The surface this nanobody covers on its target, a DUF2577 domain-containing protein, has two parts: a group of strands, and a loop whose backbone is open to hydrogen bonding. Both mix hydrophobic side chains with charged ones.

Target sequence: MDSEYMKIVNTIKEIASTVISNGEPMEVIVGEVVSISPLAIKIDPKLTVPEENIILTKNTCEWTMEMSVDHVTENRAGGGGMAEYASHNHEYKGRKKYLVHNQLVMGDKVIMLKETGGQRYIALDRWYNPNRGCTTK

Starting nanobody (VHH): QLQLVESGGGLVQAGGSMRLSCAASRNIAKLFLGWHRQAPGKQRELVAKIVDTVTEYADSVKGRFTISRDNTKNTVYLQMNSLKVEDTAVYYCAARGEYFAKRYWGQGTQVTVSS

Predicted complex (target, then binder):
């Protein structure tokens, strides 16, 4: 009687553990860019994610950004004789569109999210890279 | 699936002009588009790209080449002016979707510039 009860309890525990494991919860993985044309990210000594399985974000690809800007250059004057120009500056104003160069490069460490139940990975952002404008301060 | 087919290549004398076309099998309005080239014995290099409304060019072709697109014809173009012998290469059309890293390539079209 007590051993039959424990068999049932253990079976329930095994079923619950299997259900959780089979759900393959989302994982955070750090990979490294090992190729850029084509893009490939190594996540394991034996597993490299090919570009067809990589989803990019604004942090890991090129994208366009609009900004409202309102700048002037410093006043400058110079030249001599017929080439002389009076002190003046130039405005740089309005909505300007910029191409942001956030594409991955060789050796970037990449924070990856594995898509549940699939083979696709989101390349969410790179780990600290001082050569990309990231600083500790 | 996206298929890209280049056309318009051939032989041209230095100083001449040529226009390459790349027909896509689906709508290109939201694609990141570009032209690359590969000379014999060299690595494939970016020549021109268009992302949204922004164009960029390799320094070696700036002022001479113009990338454009016609979304109604699903076609991207490369207008090449003032051609030089060093522009001789196989030219490839490339495209990428907004959310995927996978880049699609055409088969290439040969451009030969003779002196």
């Amino acid at each position: 009687m007590d051993s039959e009860y424990m068999k049932i309890v253990n079976t329930i525990k095994e079923i619950a553990s299997t259900v959780i494991s089979n759900g393959e919860p989302m994982e955070v993985i750090v990979g490294e860019v090992v190729s850029i044309s084509p893009l490939a990210i190594k996540i394991d000594p034996k597993l490299t994610v090919p570009e067809e399985n990589i989803i990019l974000t604004k942090n890991t690809c090129e994208w366009t950004m609009e900004m409202s800007v309102d700048h002037v250059t410093e006043n400058r004057a110079g030249g001599g004789g017929m080439a002389e120009y009076a002190s003046h500056n130039h405005e740089y104003k309005g909505r300007k569109k910029y191409l942001v160069h956030n594409q991955l490069v060789m050796g970037d460490k990449v924070i990856m999210l594995k898509e549940t139940g699939g083979q696709r990975y989101i390349a969410l952002d790179r780990w600290y890279n001082p050569n990309r404008g990231c600083t500790t301060k | 699936q996206l298929q890209l087919v280049e056309s318009g290549g051939g032989l041209v004398q230095a100083g001449g002009s040529m226009r390459l076309s790349c027909a896509a099998s689906r709508n290109i309005a939201k694609l990141f588009l570009g032209w690359h080239r590969q000379a014999p014995g060299k690595q494939r290099e970016l020549v021109a790209k268009i992302v949204d409304t922004v164009t960029e060019y390799a320094d070696s072709v700036k002022g001479r080449f113009t990338i454009s697109r016609d979304n109604t014809k699903n076609t991207v173009y490369l207008q090449m002016n003032s051609l030089k012998v060093e522009d001789t290469a196989v030219y490839y059309c490339a495209a990428r979707g907004e959310y995927f890293a996978k880049r699609y390539w055409g088969q290439g079209t040969q451009v030969t510039v003779s002196s």

All structures and effects on binding described here are computed, not measured. Residues are numbered sequentially along each chain, without an antibody numbering scheme.

At the start, the binder's CDR2 covers the strands. Its K49 and D52 form salt bridges with target E62 and K97, respectively, while its V51, V54 and E56 gather around target L99. CDR3 follows the loop, where binder Y99 and A101 make backbone-to-backbone hydrogen bonds with target L56 and I54. Each design below adds one binder mutation to the current lead, the best-ranked sequence so far, and is compared with it.

## Design 1: R103L

R103L, in CDR3, leaves the ranking about where it was. Arginine and leucine both hydrogen-bond to target E51 through the backbone, a contact that needs no particular side chain. The positive charge seems to add little, even beside a glutamate. The starting nanobody remains the current lead.

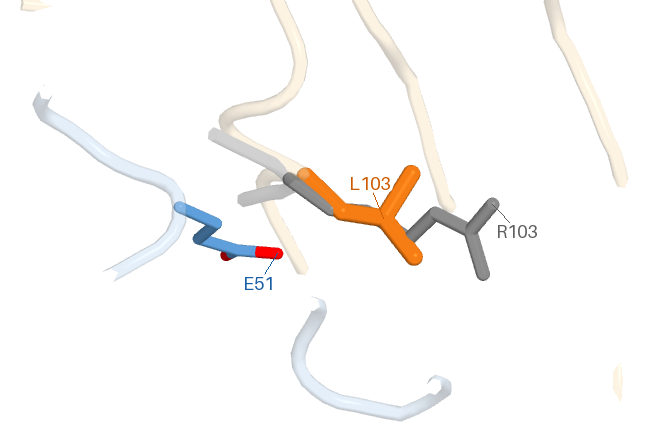
R103L beside target E51, with the old side chain in gray, the new one in orange and the target in blue. Each close-up shows one of several predicted models, with close polar atoms joined by dashes; the description keeps to bonds found in a majority of the models.

## Design 2: A101G

A101G, also in CDR3, is predicted to destabilize the complex severely and is dropped. Besides making its backbone bond, the alanine nestles against target E51, I54 and L56. With glycine, the binder cannot be placed reliably. Losing the methyl group probably costs packing and makes the loop more flexible.

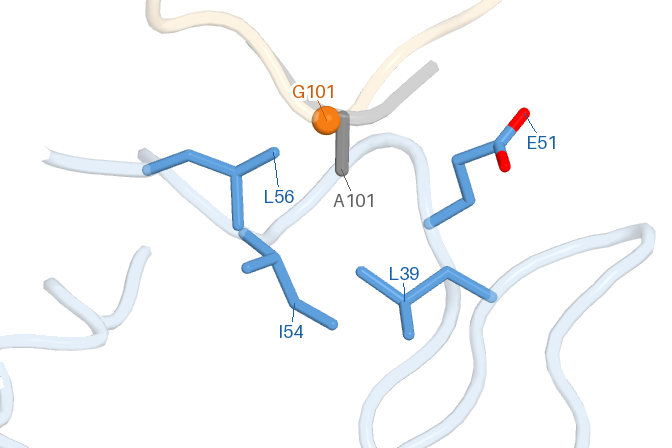
A101G among target L39, E51, I54 and L56.

## Design 3: A101R

With A101R, the design ranks far worse than the current lead. No dependable binding arrangement emerges, so there are no new contacts to read. Arginine could in principle pair with target E51, but a long, charged side chain is probably hard to accommodate where alanine meets target I54 and L56.

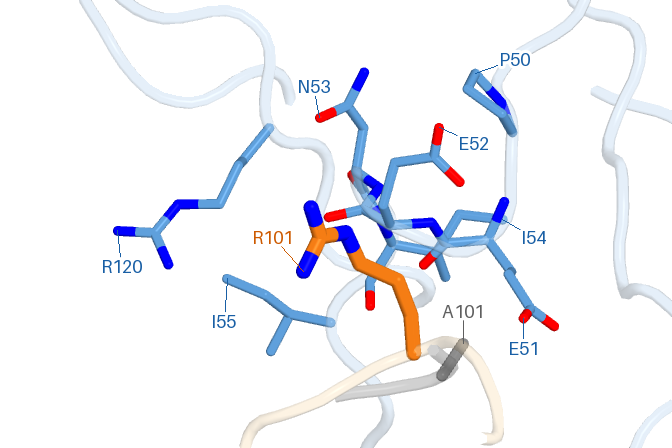
A101R laid onto the earlier design's pose, with target residues P50 through I55 and R120.

## Design 4: R103M

R103M is expected to help, and this design becomes the current lead. The backbone hydrogen bond to target E51 is present before and after, so the contacts do not explain the gain. Removing the charge is unlikely to be the whole reason, since leucine does that without benefit. Methionine's flexible, unbranched chain may simply fit better.

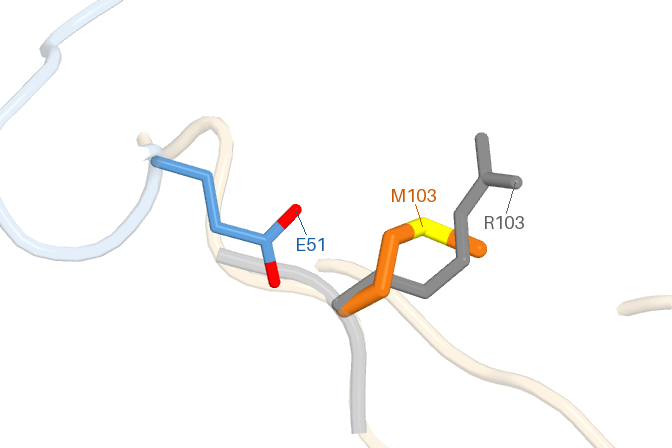
R103M next to target E51.

## Design 5: E98Q

Adding E98Q in CDR3 is predicted to stabilize the complex, and it joins R103M in the current lead. The glutamate only grazes target C61, and the glutamine makes similarly faint contact with target L56, C61, E62 and W63. Electrostatics is a plausible explanation: an amide keeps nearly the same shape while removing a negative charge near target E62.

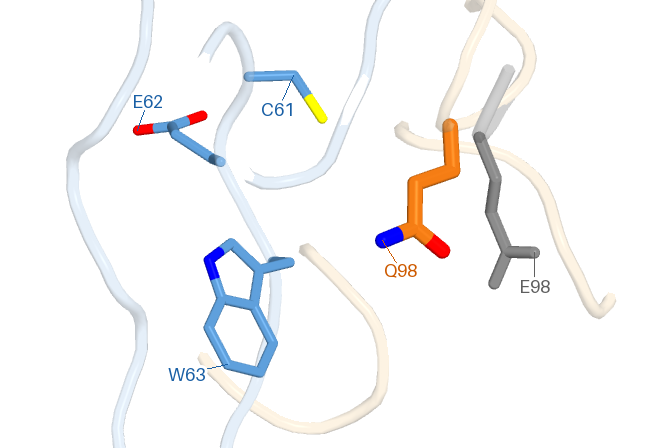
E98Q with target C61, E62 and W63.

## Design 6: Y99D

The neighbouring mutation Y99D ranks worse and is not kept. In the current lead, the tyrosine lies along target L56, T57, K58 and C61 while its backbone bonds to that of L56. Aspartate loses the bond and merely brushes target I55 and L56. Binder F100 gains contact with target R120, but that apparently cannot make up for trading a broad ring for a short acid.

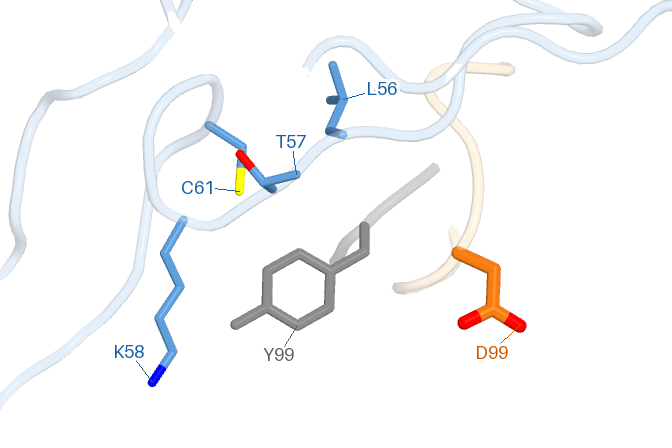
Y99D alongside target L56, T57, K58 and C61.

## Design 7: A101L

A101L is expected to hurt badly, so alanine stays. Its close fit with target E51, I54 and L56 gives way to a complex too uncertain to interpret. Leucine is uncharged and chemically suited to the hydrophobic neighbours, which suggests that size alone can be a problem here.

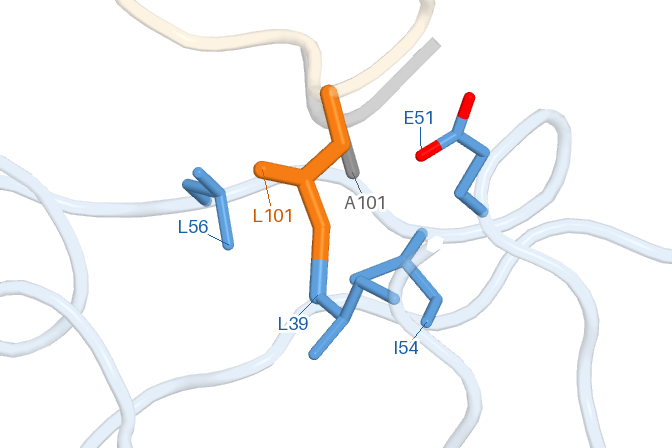
A101L with target L39, E51, I54 and L56.

## Design 8: A101R

Made this time alongside E98Q and R103M, A101R again ranks far worse. The binder has no trustworthy placement, whereas alanine holds its backbone bond to target I54 and its packing nearby. The gains elsewhere in CDR3 do not appear to make this position more tolerant.

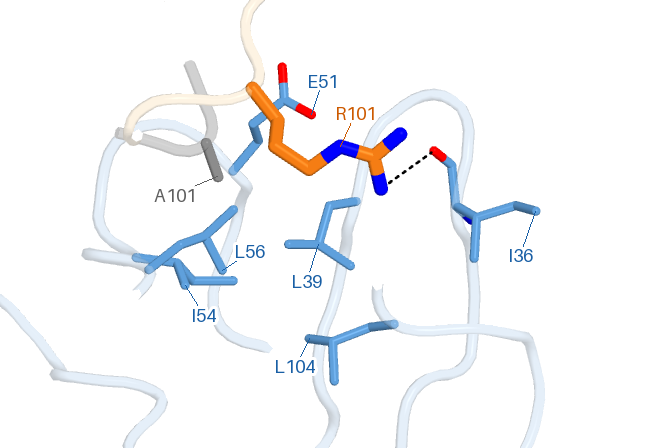
A101R amid target I36, L39, E51, I54, L56 and L104.

## Design 9: A101M

A large destabilization is predicted for A101M, and the current lead stands. Even this flexible side chain leaves the binding mode unresolved. Since glycine and every larger residue tried fare badly, the likely reading is that the space beside target I54 and L56 rewards a methyl group and has room for little more.

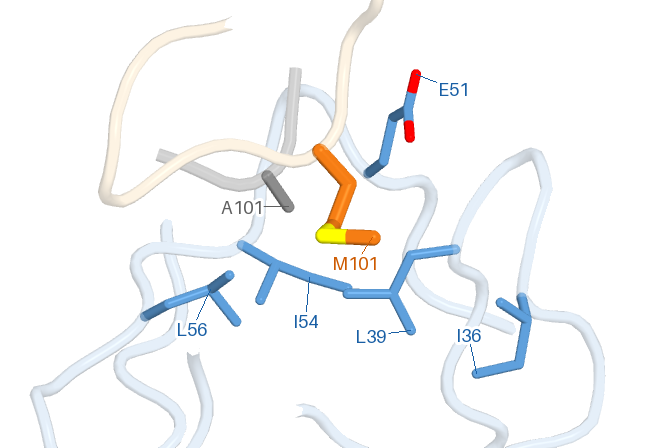
A101M near target I36, L39, E51, I54 and L56.

## Design 10: F32I

In CDR1, F32I ranks better and is carried forward with E98Q and R103M. Both side chains rest against target E62, but the surroundings change. Binder R96 gains a salt bridge to E62, and binder E56 no longer sits close to that like charge. In addition, binder D52 settles against target T64, and binder K102 pairs its backbone with that of target E51. The smaller isoleucine may let the whole interface seat more comfortably.

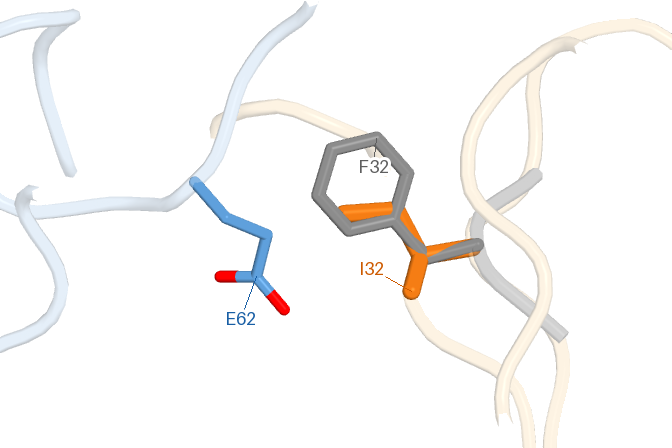
F32I against target E62.

## Design 11: V51K

The CDR2 mutation V51K is predicted to destabilize the complex greatly and is discarded. Valine touches both target E62 and L99, while the lysine variant gives no reliable model of binding. A nearby acid does not guarantee a salt bridge: E62 already has binder K49 and R96 as partners, and another long, charged chain may crowd them while spoiling the hydrophobic contact with L99.

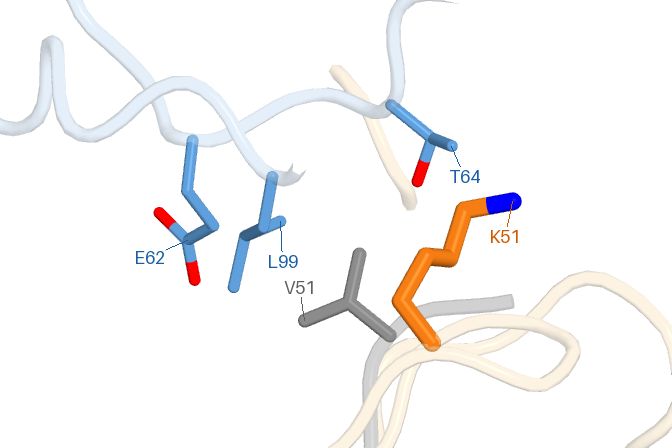
V51K with target E62, T64 and L99.

## Design 12: I32A

Trimming the CDR1 side chain further with I32A is expected to hurt, so isoleucine is retained. Unlike isoleucine, which reaches target E62, alanine makes no lasting contact. Binder R96 loses its salt bridge to E62, and binder E56 is again close to that acid. Hydrogen bonds from binder D52 to target T64 and binder T53 to target K97 also disappear, although binder V51 gains contact with T64. Of the three residues compared at position 32, the middle size seems to fit best.

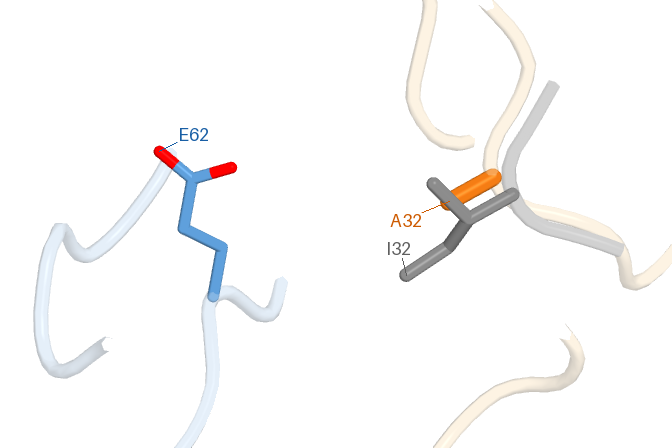
I32A beside target E62.

## Design 13: V54M

V54M, in CDR2, makes no appreciable difference to the ranking, and the current lead keeps valine. Valine leans on target L99, and methionine extends that contact to target T64, K97 and Y98. Touching more of the target does not always improve predicted binding, perhaps in this case because a flexible chain pays a price for being held still.

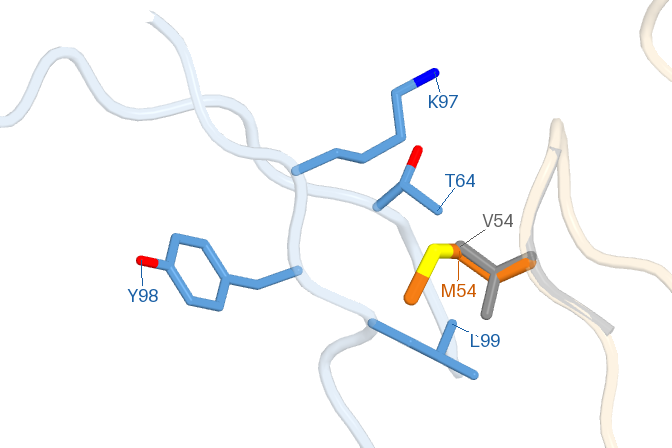
V54M with target T64, K97, Y98 and L99.

## Design 14: Y99V

Back in CDR3, Y99V ranks far worse and is set aside. Valine preserves the backbone bond with target L56 but loses the ring's packing along target L56, T57, K58 and C61. A hydrogen bond that binder Q98 makes to the backbone of target E62 in the current lead is lost too. Together with Y99D, this suggests that the tyrosine side chain matters in its own right.

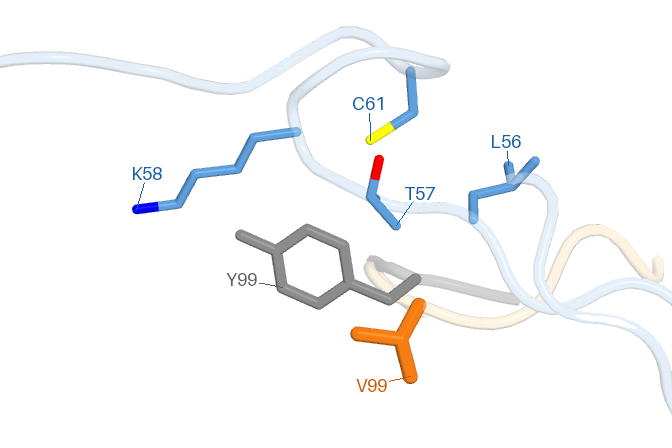
Y99V alongside target L56, T57, K58 and C61.

## Design 15: V51Q

V51Q is predicted to destabilize the complex, so valine remains in CDR2. Glutamine still touches target E62 and L99 and even adds a hydrogen bond to the E62 backbone. However, binder I32 loses contact with E62, and binder T53 loses its hydrogen bond to target K97. As with lysine, a longer polar residue appears to fit less well than compact valine.

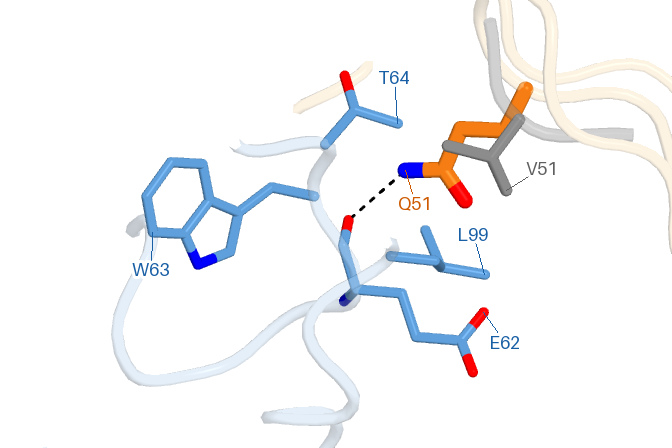
V51Q among target E62, W63, T64 and L99.

## What the predictions favor

The best design overall is design 10, which carries F32I, E98Q and R103M. It ranks far better than the start, and its interface is predicted with confidence.

Final sequence: QLQLVESGGGLVQAGGSMRLSCAASRNIAKLILGWHRQAPGKQRELVAKIVDTVTEYADSVKGRFTISRDNTKNTVYLQMNSLKVEDTAVYYCAARGQYFAKMYWGQGTQVTVSS

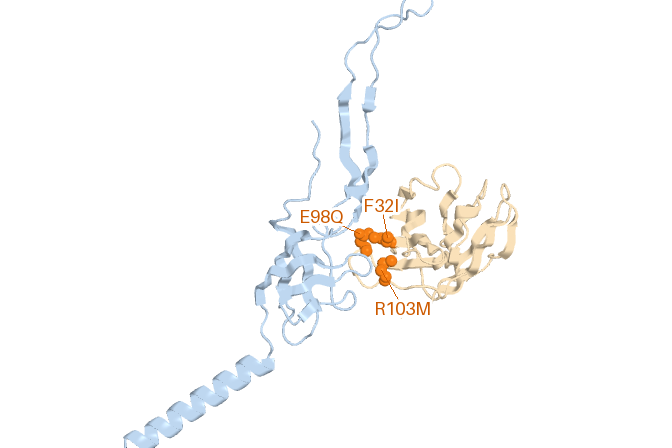
The whole final complex, with the target in pale blue, the binder in pale orange and the side chains from F32I, E98Q and R103M as orange spheres.

Along the target's loop, the predictions favor a CDR3 whose backbone pairs with target L56, I54 and E51, through binder positions 99, 101 and 102. The side chains matter as well: a broad tyrosine ring at 99 and an alanine at 101 outrank every alternative tried. Methionine is preferred at 103, though the reason is unclear.

On the strands, target E62 is best met by the positive charges of binder K49 and R96, a neutral glutamine at 98 and a medium-sized hydrophobic residue at 32. Target L99 suits a compact valine at binder position 51, while position 54 accepts valine or methionine. Binder D52, T53 and E56 supply polar contacts with target T64, K97 and H101, although no mutation here tests them.

The changes to avoid, by these predictions, are shrinking or enlarging binder A101, removing the ring at 99, putting a long polar side chain at 51, cutting position 32 down to alanine and returning a negative charge to 98.